Engineer: How does a helical minibinder grip a surface where hydrophobic side chains lie among polar groups and exposed backbone? The target is a non-specific lipid-transfer protein from Aquilegia coerulea.

Target sequence: MICVFLVLLAMVQVTQADEAYTCLDIQNYMLACTAFMIGDVPRPSLICCDNLKQVRDWGVTTKDKRETCNCLKLAISTYQHIIDERLASMLGMCEVTLSFSLSKNMDCNSIS

Starting binder: MSPAEEVLDEIREALRDNQDQFEQVIDLAAAYKVHDELAERGLDQFLEYLEEEGDEELAELVREYFRLVKEELQ

Backbone model:
């Protein structure tokens, strides 16, 4: 039985987490996709794909989508050994649609 | 076969029925090649989870595996 106190805390935490994503949060989410991106496994893991769906759900407004895109671009720029073809195919393999394609040189300003 | 690969085979056997968790080990190992500081945080969280679940033997294998992974990357 969930008491009222725990339910209220859970609702507050969920609301704040849904509204307060940072670039570090996106880097943490992308951690699960690294084995695929560097060629160590043939497909993105289930966790990788689930994390990409959460990143998709962050982008409600055009501003949110641009911020998400810029954070992904920054994260990808810090990663070593990423295979360009895998980065480009990852969203499709996970059946995730973003307002932009993933690449090392994405144009986040073109998002409308 | 490298010493890290031998330990990974033991982890694979221990996780035969938990493929999602084995994939987490593979993802963490790749993360050390990609971004070592982030990978270290992920490993600490994974070990804490295993120890809280009482999977002490698995936690020791994982700890040994990543010690070897880090040695091979230097």
């Amino acid at each position: 039985m969930i008491c009222v106190f725990l339910v209220l805390l859970a609702m507050v935490q969920v609301t704040q987490a849904d509204e307060a994503y940072t670039c570090l949060d996106i880097q943490n989410y992308m951690l699960a996709c690294t084995a695929f991106m560097i060629g160590d496994v043939p497909r993105p893991s289930l966790i990788c794909c689930d994390n990409l769906k959460q990143v998709r759900d962050w982008g409600v407004t055009t501003k949110d989508k641009r911020e998400t895109c810029n954070c992904l671009k920054l994260a990808i720029s810090t990663y070593q050994h990423i295979i360009d073809e895998r980065l480009a195919s990852m969203l499709g393999m996970c059946e995730v649609t973003l307002s932009f394609s993933l690449s090392k040189n994405m144009d986040c300003n073109s998002i409308s | 076969m490298s010493p890290a690969e031998e330990v990974l085979d033991e982890i694979r056997e221990a996780l035969r029925d938990n493929q999602d968790q084995f994939e987490q080990v593979i993802d963490l190992a790749a993360a050390y090649k990609v971004h070592d500081e982030l990978a270290e945080r992920g490993l600490d969280q994974f070990l804490e989870y295993l120890e809280e679940e009482g999977d002490e033997e698995l936690a020791e294998l994982v700890r040994e595996y990543f010690r070897l992974v880090k040695e091979e990357l230097q």

Analyst: It has to cover the greasy patches while giving buried polar groups a partner. All structures and outcomes here are computed predictions, not measurements. At each step, a mutation joins the working design only if it improves predicted binding.

Engineer: Is binding lost with L38V?

Analyst: Yes, predicted binding declines. In the binder's third helix, valine still meets target Q27 and L31, but binder A30 and A31 lose contacts with target I38 and T34, respectively. The shorter side chain may seat the neighboring helix less well.

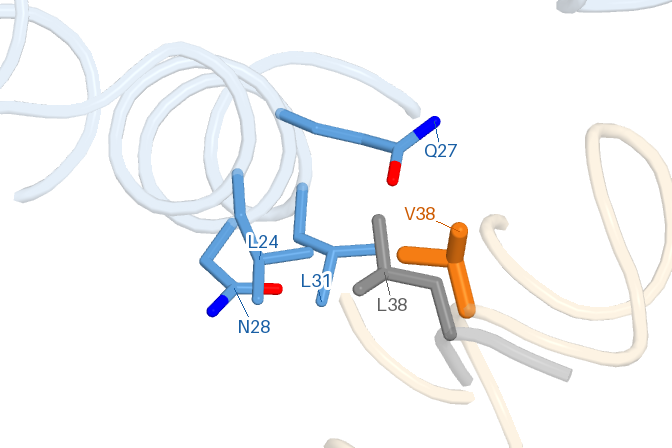
L38V is shown with the old side chain gray, the new one orange, and target L24, Q27, N28 and L31 blue. Throughout, dashed lines are the polar contacts of just the one model drawn; some don't hold up in repeat predictions, and the text doesn't count them.

Engineer: How does Q45R compare with the working design in affinity?

Analyst: It outperforms it in the prediction, and is kept. Glutamine, also in the third helix, has no steady partner, whereas the longer arginine reaches a hydrogen bond with target N28, which plausibly explains the gain.

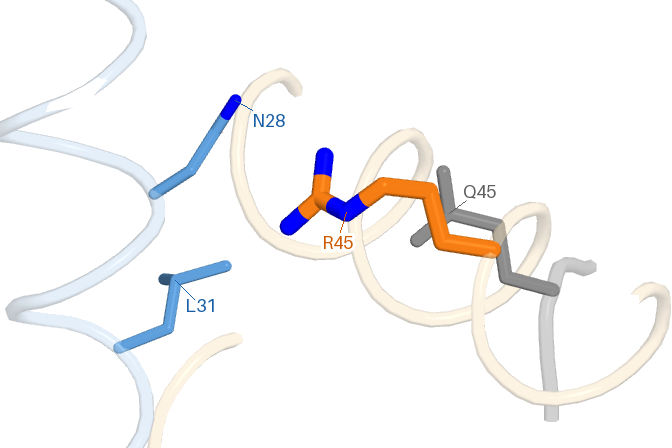
Q45R is shown with target N28 and L31.

Engineer: Is E23Q likely to make the binder stickier?

Analyst: No, it is predicted to be less sticky. Either side chain rests against target S45 from the second helix, but binder V34 loses its contact with target I38. Removing the negative charge may also matter.

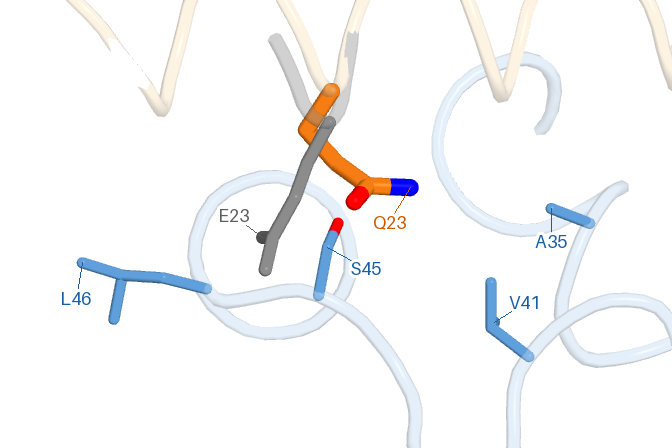
E23Q appears beside target A35, V41, S45 and L46.

Engineer: Would V34A leave binding unaffected?

Analyst: No, modelled binding rises sharply, and the mutation stays. At the end of the second helix, alanine gives up valine's packing against target T34, I38 and Y79 but keeps the backbone hydrogen bond with target Q80. Binder H35 gains hydrogen bonds to target Q27 and T78, and binder D27 now bonds to the backbone of target T34, although earlier bonds from binder D27 and A31 disappear. Less bulk seems to let the helix settle better.

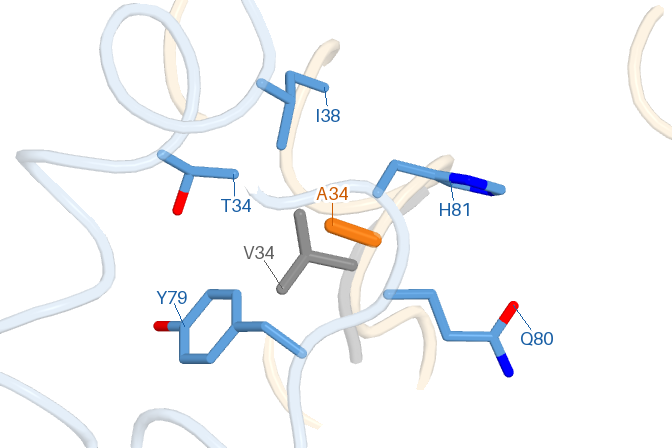
V34A is shown among target T34, I38, Y79, Q80 and H81.

Engineer: Is binding lost with E23R?

Analyst: Yes, computed binding declines. Arginine keeps the contact with target S45, reaches target V41 and bonds to the backbone of target R43. However, binder D27 loses its bond to the target T34 backbone, which may outweigh those additions.

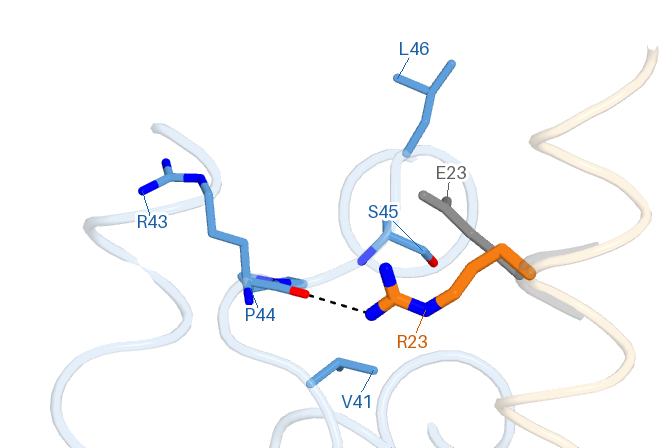
E23R appears with target V41, R43 and S45.

Engineer: How does D27E compare in affinity?

Analyst: It is predicted to fall far short of the working design. Aspartate, in the second helix, sits against target A32 and hydrogen-bonds to the backbone of target T34 and A35. Glutamate keeps all of this and adds packing with target A35, so the contacts don't explain the loss. Its extra carbon might impose strain.

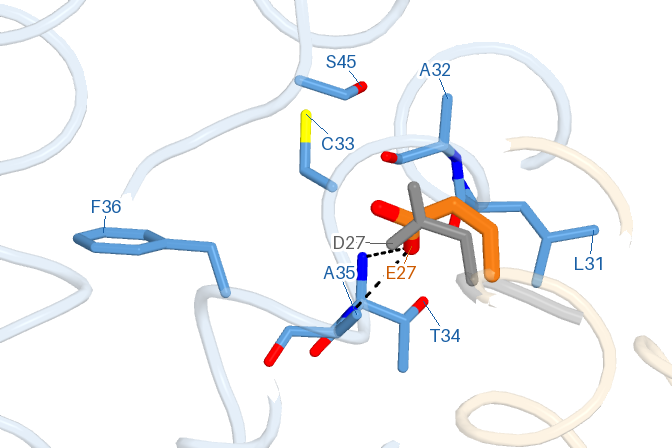
D27E is shown with target A32, T34, A35 and S45.

Engineer: Is K33Y likely to make the binder stickier?

Analyst: No, it is expected to be far less sticky. Lysine, late in the second helix, lies against target I38 and forms a salt bridge with target D40. Tyrosine cannot supply that charge, a possible cause, though the variant has no reliable placement to inspect.

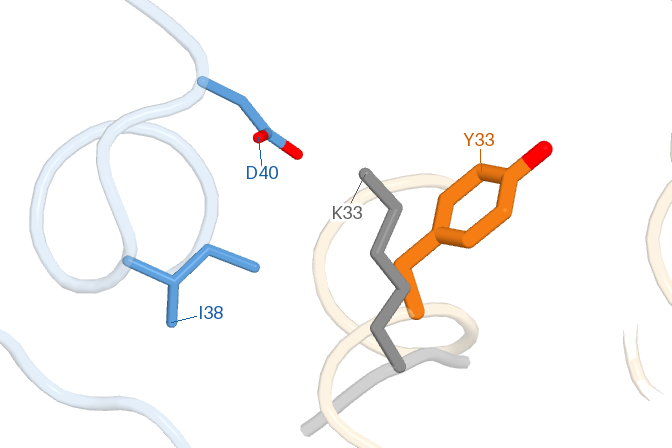
K33Y is laid onto the earlier design's pose beside target I38 and D40.

Engineer: Is it true that I26M would leave binding unaffected?

Analyst: No, predicted binding drops. This second-helix isoleucine only grazes target A35 and V41, and methionine grazes just the former. Such faint contacts offer little explanation.

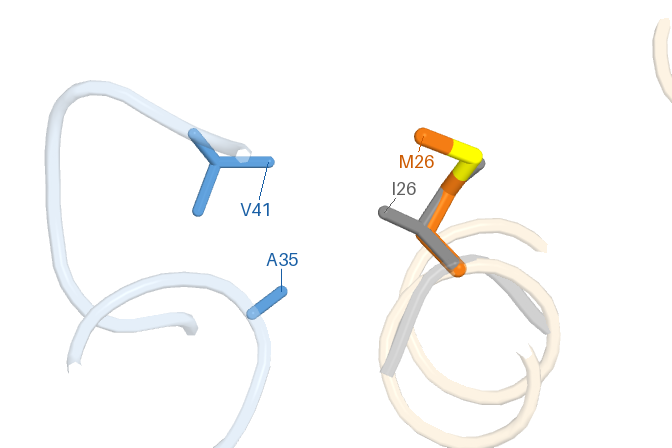
I26M appears near target A35 and V41.

Engineer: Is binding lost with L28F?

Analyst: Yes, modelled binding declines steeply. Leucine only brushes target L31 from the second helix. Phenylalanine presses against it and binder A31 gains packing, but binder D27 loses its bond to the target T34 backbone. The ring may wedge the helix out of position.

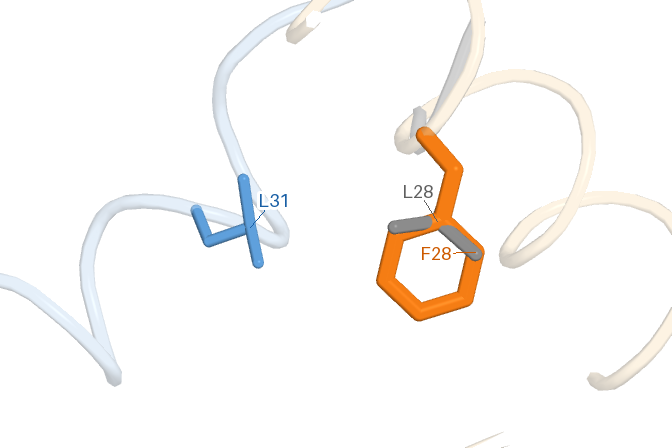
L28F is shown beside target L31.

Engineer: How does L38M compare with the working design?

Analyst: Its predicted affinity falls far short. Leucine contacts target Q27, L31 and Y79, while methionine trades the last two for target L24 and N28. Binder D27 also loses both bonds to the target backbone, suggesting that leucine's shape helps align the wider interface.

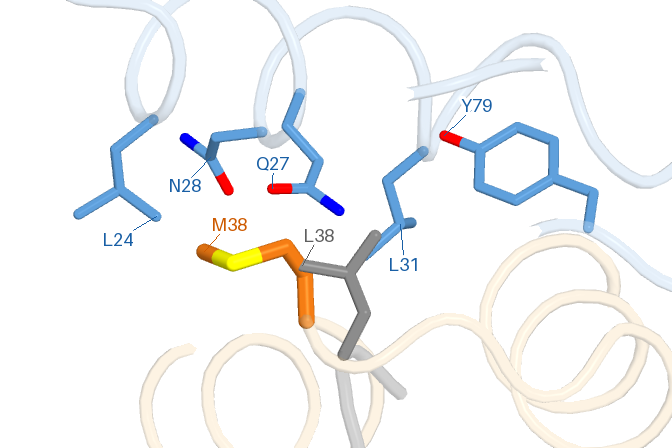
L38M appears among target L24, Q27, N28, L31 and Y79.

Engineer: Is D27L likely to make the binder stickier?

Analyst: No, it is predicted to be much less sticky. Leucine's side chain cannot hydrogen-bond to the backbone of target T34 and A35. It touches target S45 instead, and the binder shifts, probably for want of that anchor.

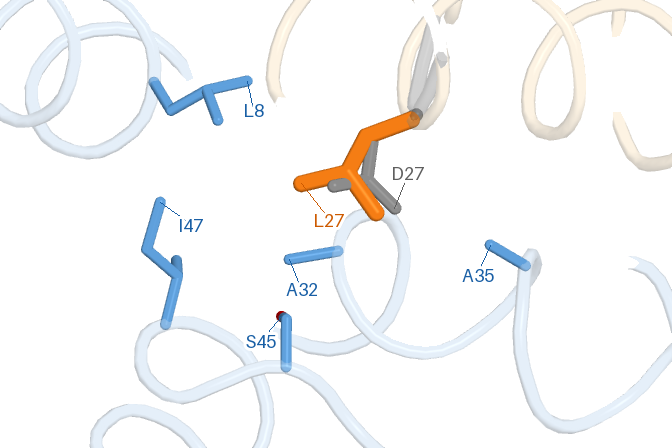
D27L is shown near target A32, A35, S45 and I47, with the old binder laid onto the new pose.

Engineer: Would H35R leave binding unaffected?

Analyst: No, computed binding drops heavily. From the loop after the second helix, histidine hydrogen-bonds to target Q27 and T78 and nestles against target T78 and Y79. Arginine contacts only target Q80. Binder D36 picks up target Q27 and Y79, apparently without compensating.

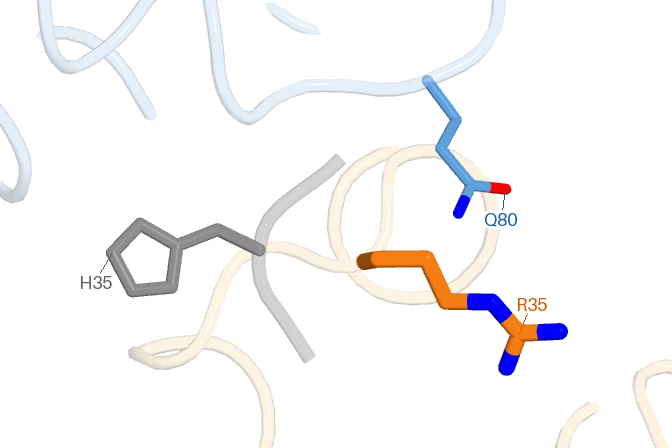
H35R is shown beside target Q80, with the old binder laid onto the new pose.

Engineer: Is binding lost with A34L?

Analyst: Yes, predicted binding declines greatly. Alanine's backbone bonds to that of target Q80, whereas the leucine variant yields no trustworthy pose. Together with valine's poorer showing, this suggests there is little room here.

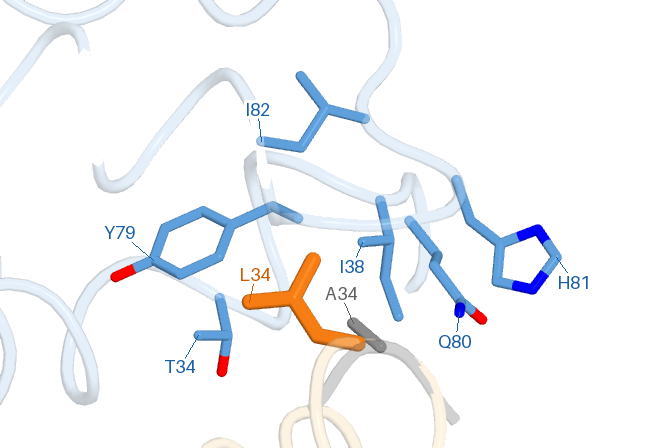
A34L appears with target T34, I38, Y79 and Q80.

Engineer: How does D20M compare in affinity?

Analyst: It closely matches the working design in the prediction, and is not kept. Aspartate, early in the second helix, skims target L46 and I47, and methionine packs against the latter. New hydrogen bonds form elsewhere, but binder D27 loses its bond to the target T34 backbone, so the changes may cancel.

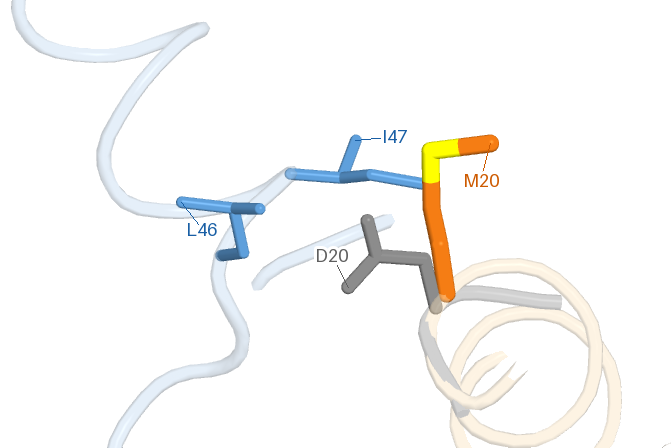
D20M is shown with target L46 and I47.

Engineer: Is D27Y likely to make the binder stickier?

Analyst: No, it is expected to be far less sticky. Tyrosine lies against target A35, V41 and S45 but lacks aspartate's bonds to the target backbone. Added packing appears a poor substitute for them.

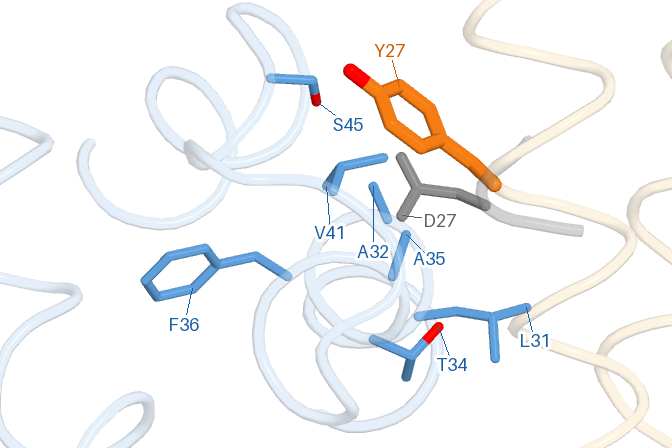
D27Y appears among target A32, T34, A35, V41 and S45.

Engineer: Is it true that A31G would leave binding unaffected?

Analyst: No, predicted binding rises, and the mutation is kept. Both residues only skim target L31 and T34 from the second helix, so the contacts don't explain the gain. Dropping the methyl group might ease a close approach.

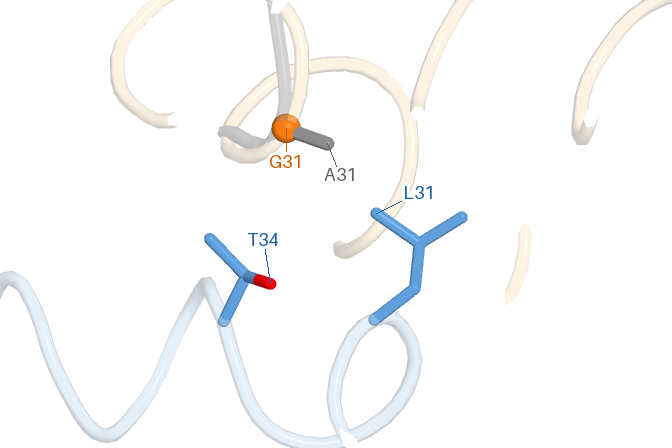
A31G is shown beside target L31 and T34.

Engineer: Is binding lost with A30V?

Analyst: Yes, modelled binding declines sharply. This second-helix alanine fits against target T34, A35 and I38. With valine the binder cannot be placed reliably, perhaps because the branched side chain overfills that space.

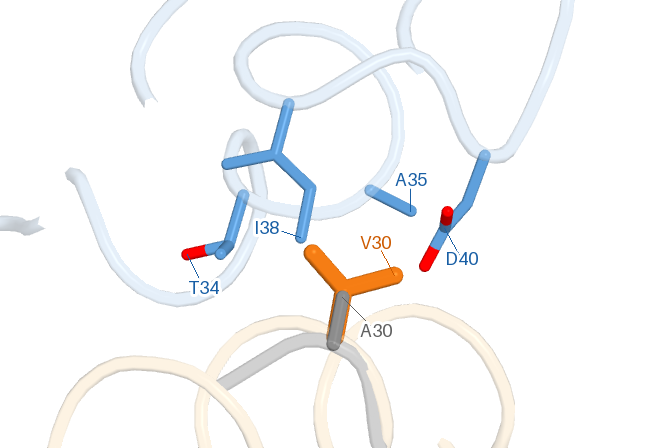
A30V is laid onto the earlier design's pose among target T34, A35, I38 and D40.

Engineer: Which design is best overall?

Analyst: The one carrying Q45R, V34A and A31G. It is predicted to bind far better than the start, with a confidently modelled interface.

Final binder: MSPAEEVLDEIREALRDNQDQFEQVIDLAAGYKAHDELAERGLDRFLEYLEEEGDEELAELVREYFRLVKEELQ

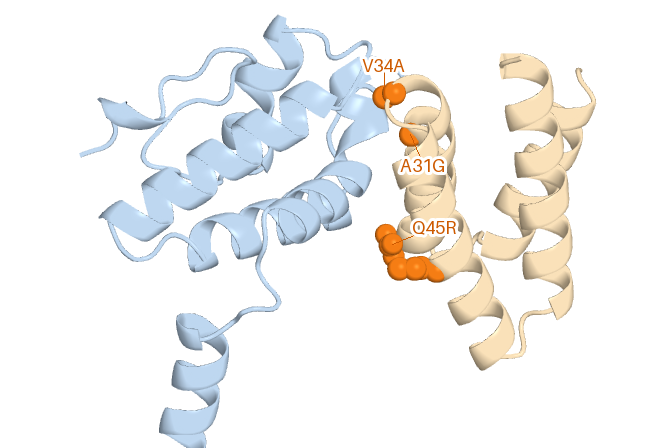
The final complex shows the target in pale blue and the binder in pale orange, with side chains that differ from the start as orange spheres.

Engineer: What does this target want from a binder?

Analyst: The predictions favor a closely seated helix with small residues facing the target around its T34: alanine at binder positions 30 and 34, and glycine at 31. They also favor precise polar partners, namely binder D27 for the backbone of target T34 and A35, binder K33 for target D40, and binder H35 for target Q27 and T78.

On the binder's flanks, leucine suits position 38, against target L31 and Y79, and glutamate suits 23, beside target S45. Arginine is preferred at binder position 45, although its bond to target N28 is not among the final design's steady contacts.

The predictions argue against added bulk at binder positions 28, 30 and 34, and against replacing binder D27, even with glutamate. Extra contacts are not favored when they cost that aspartate its hold on the target backbone.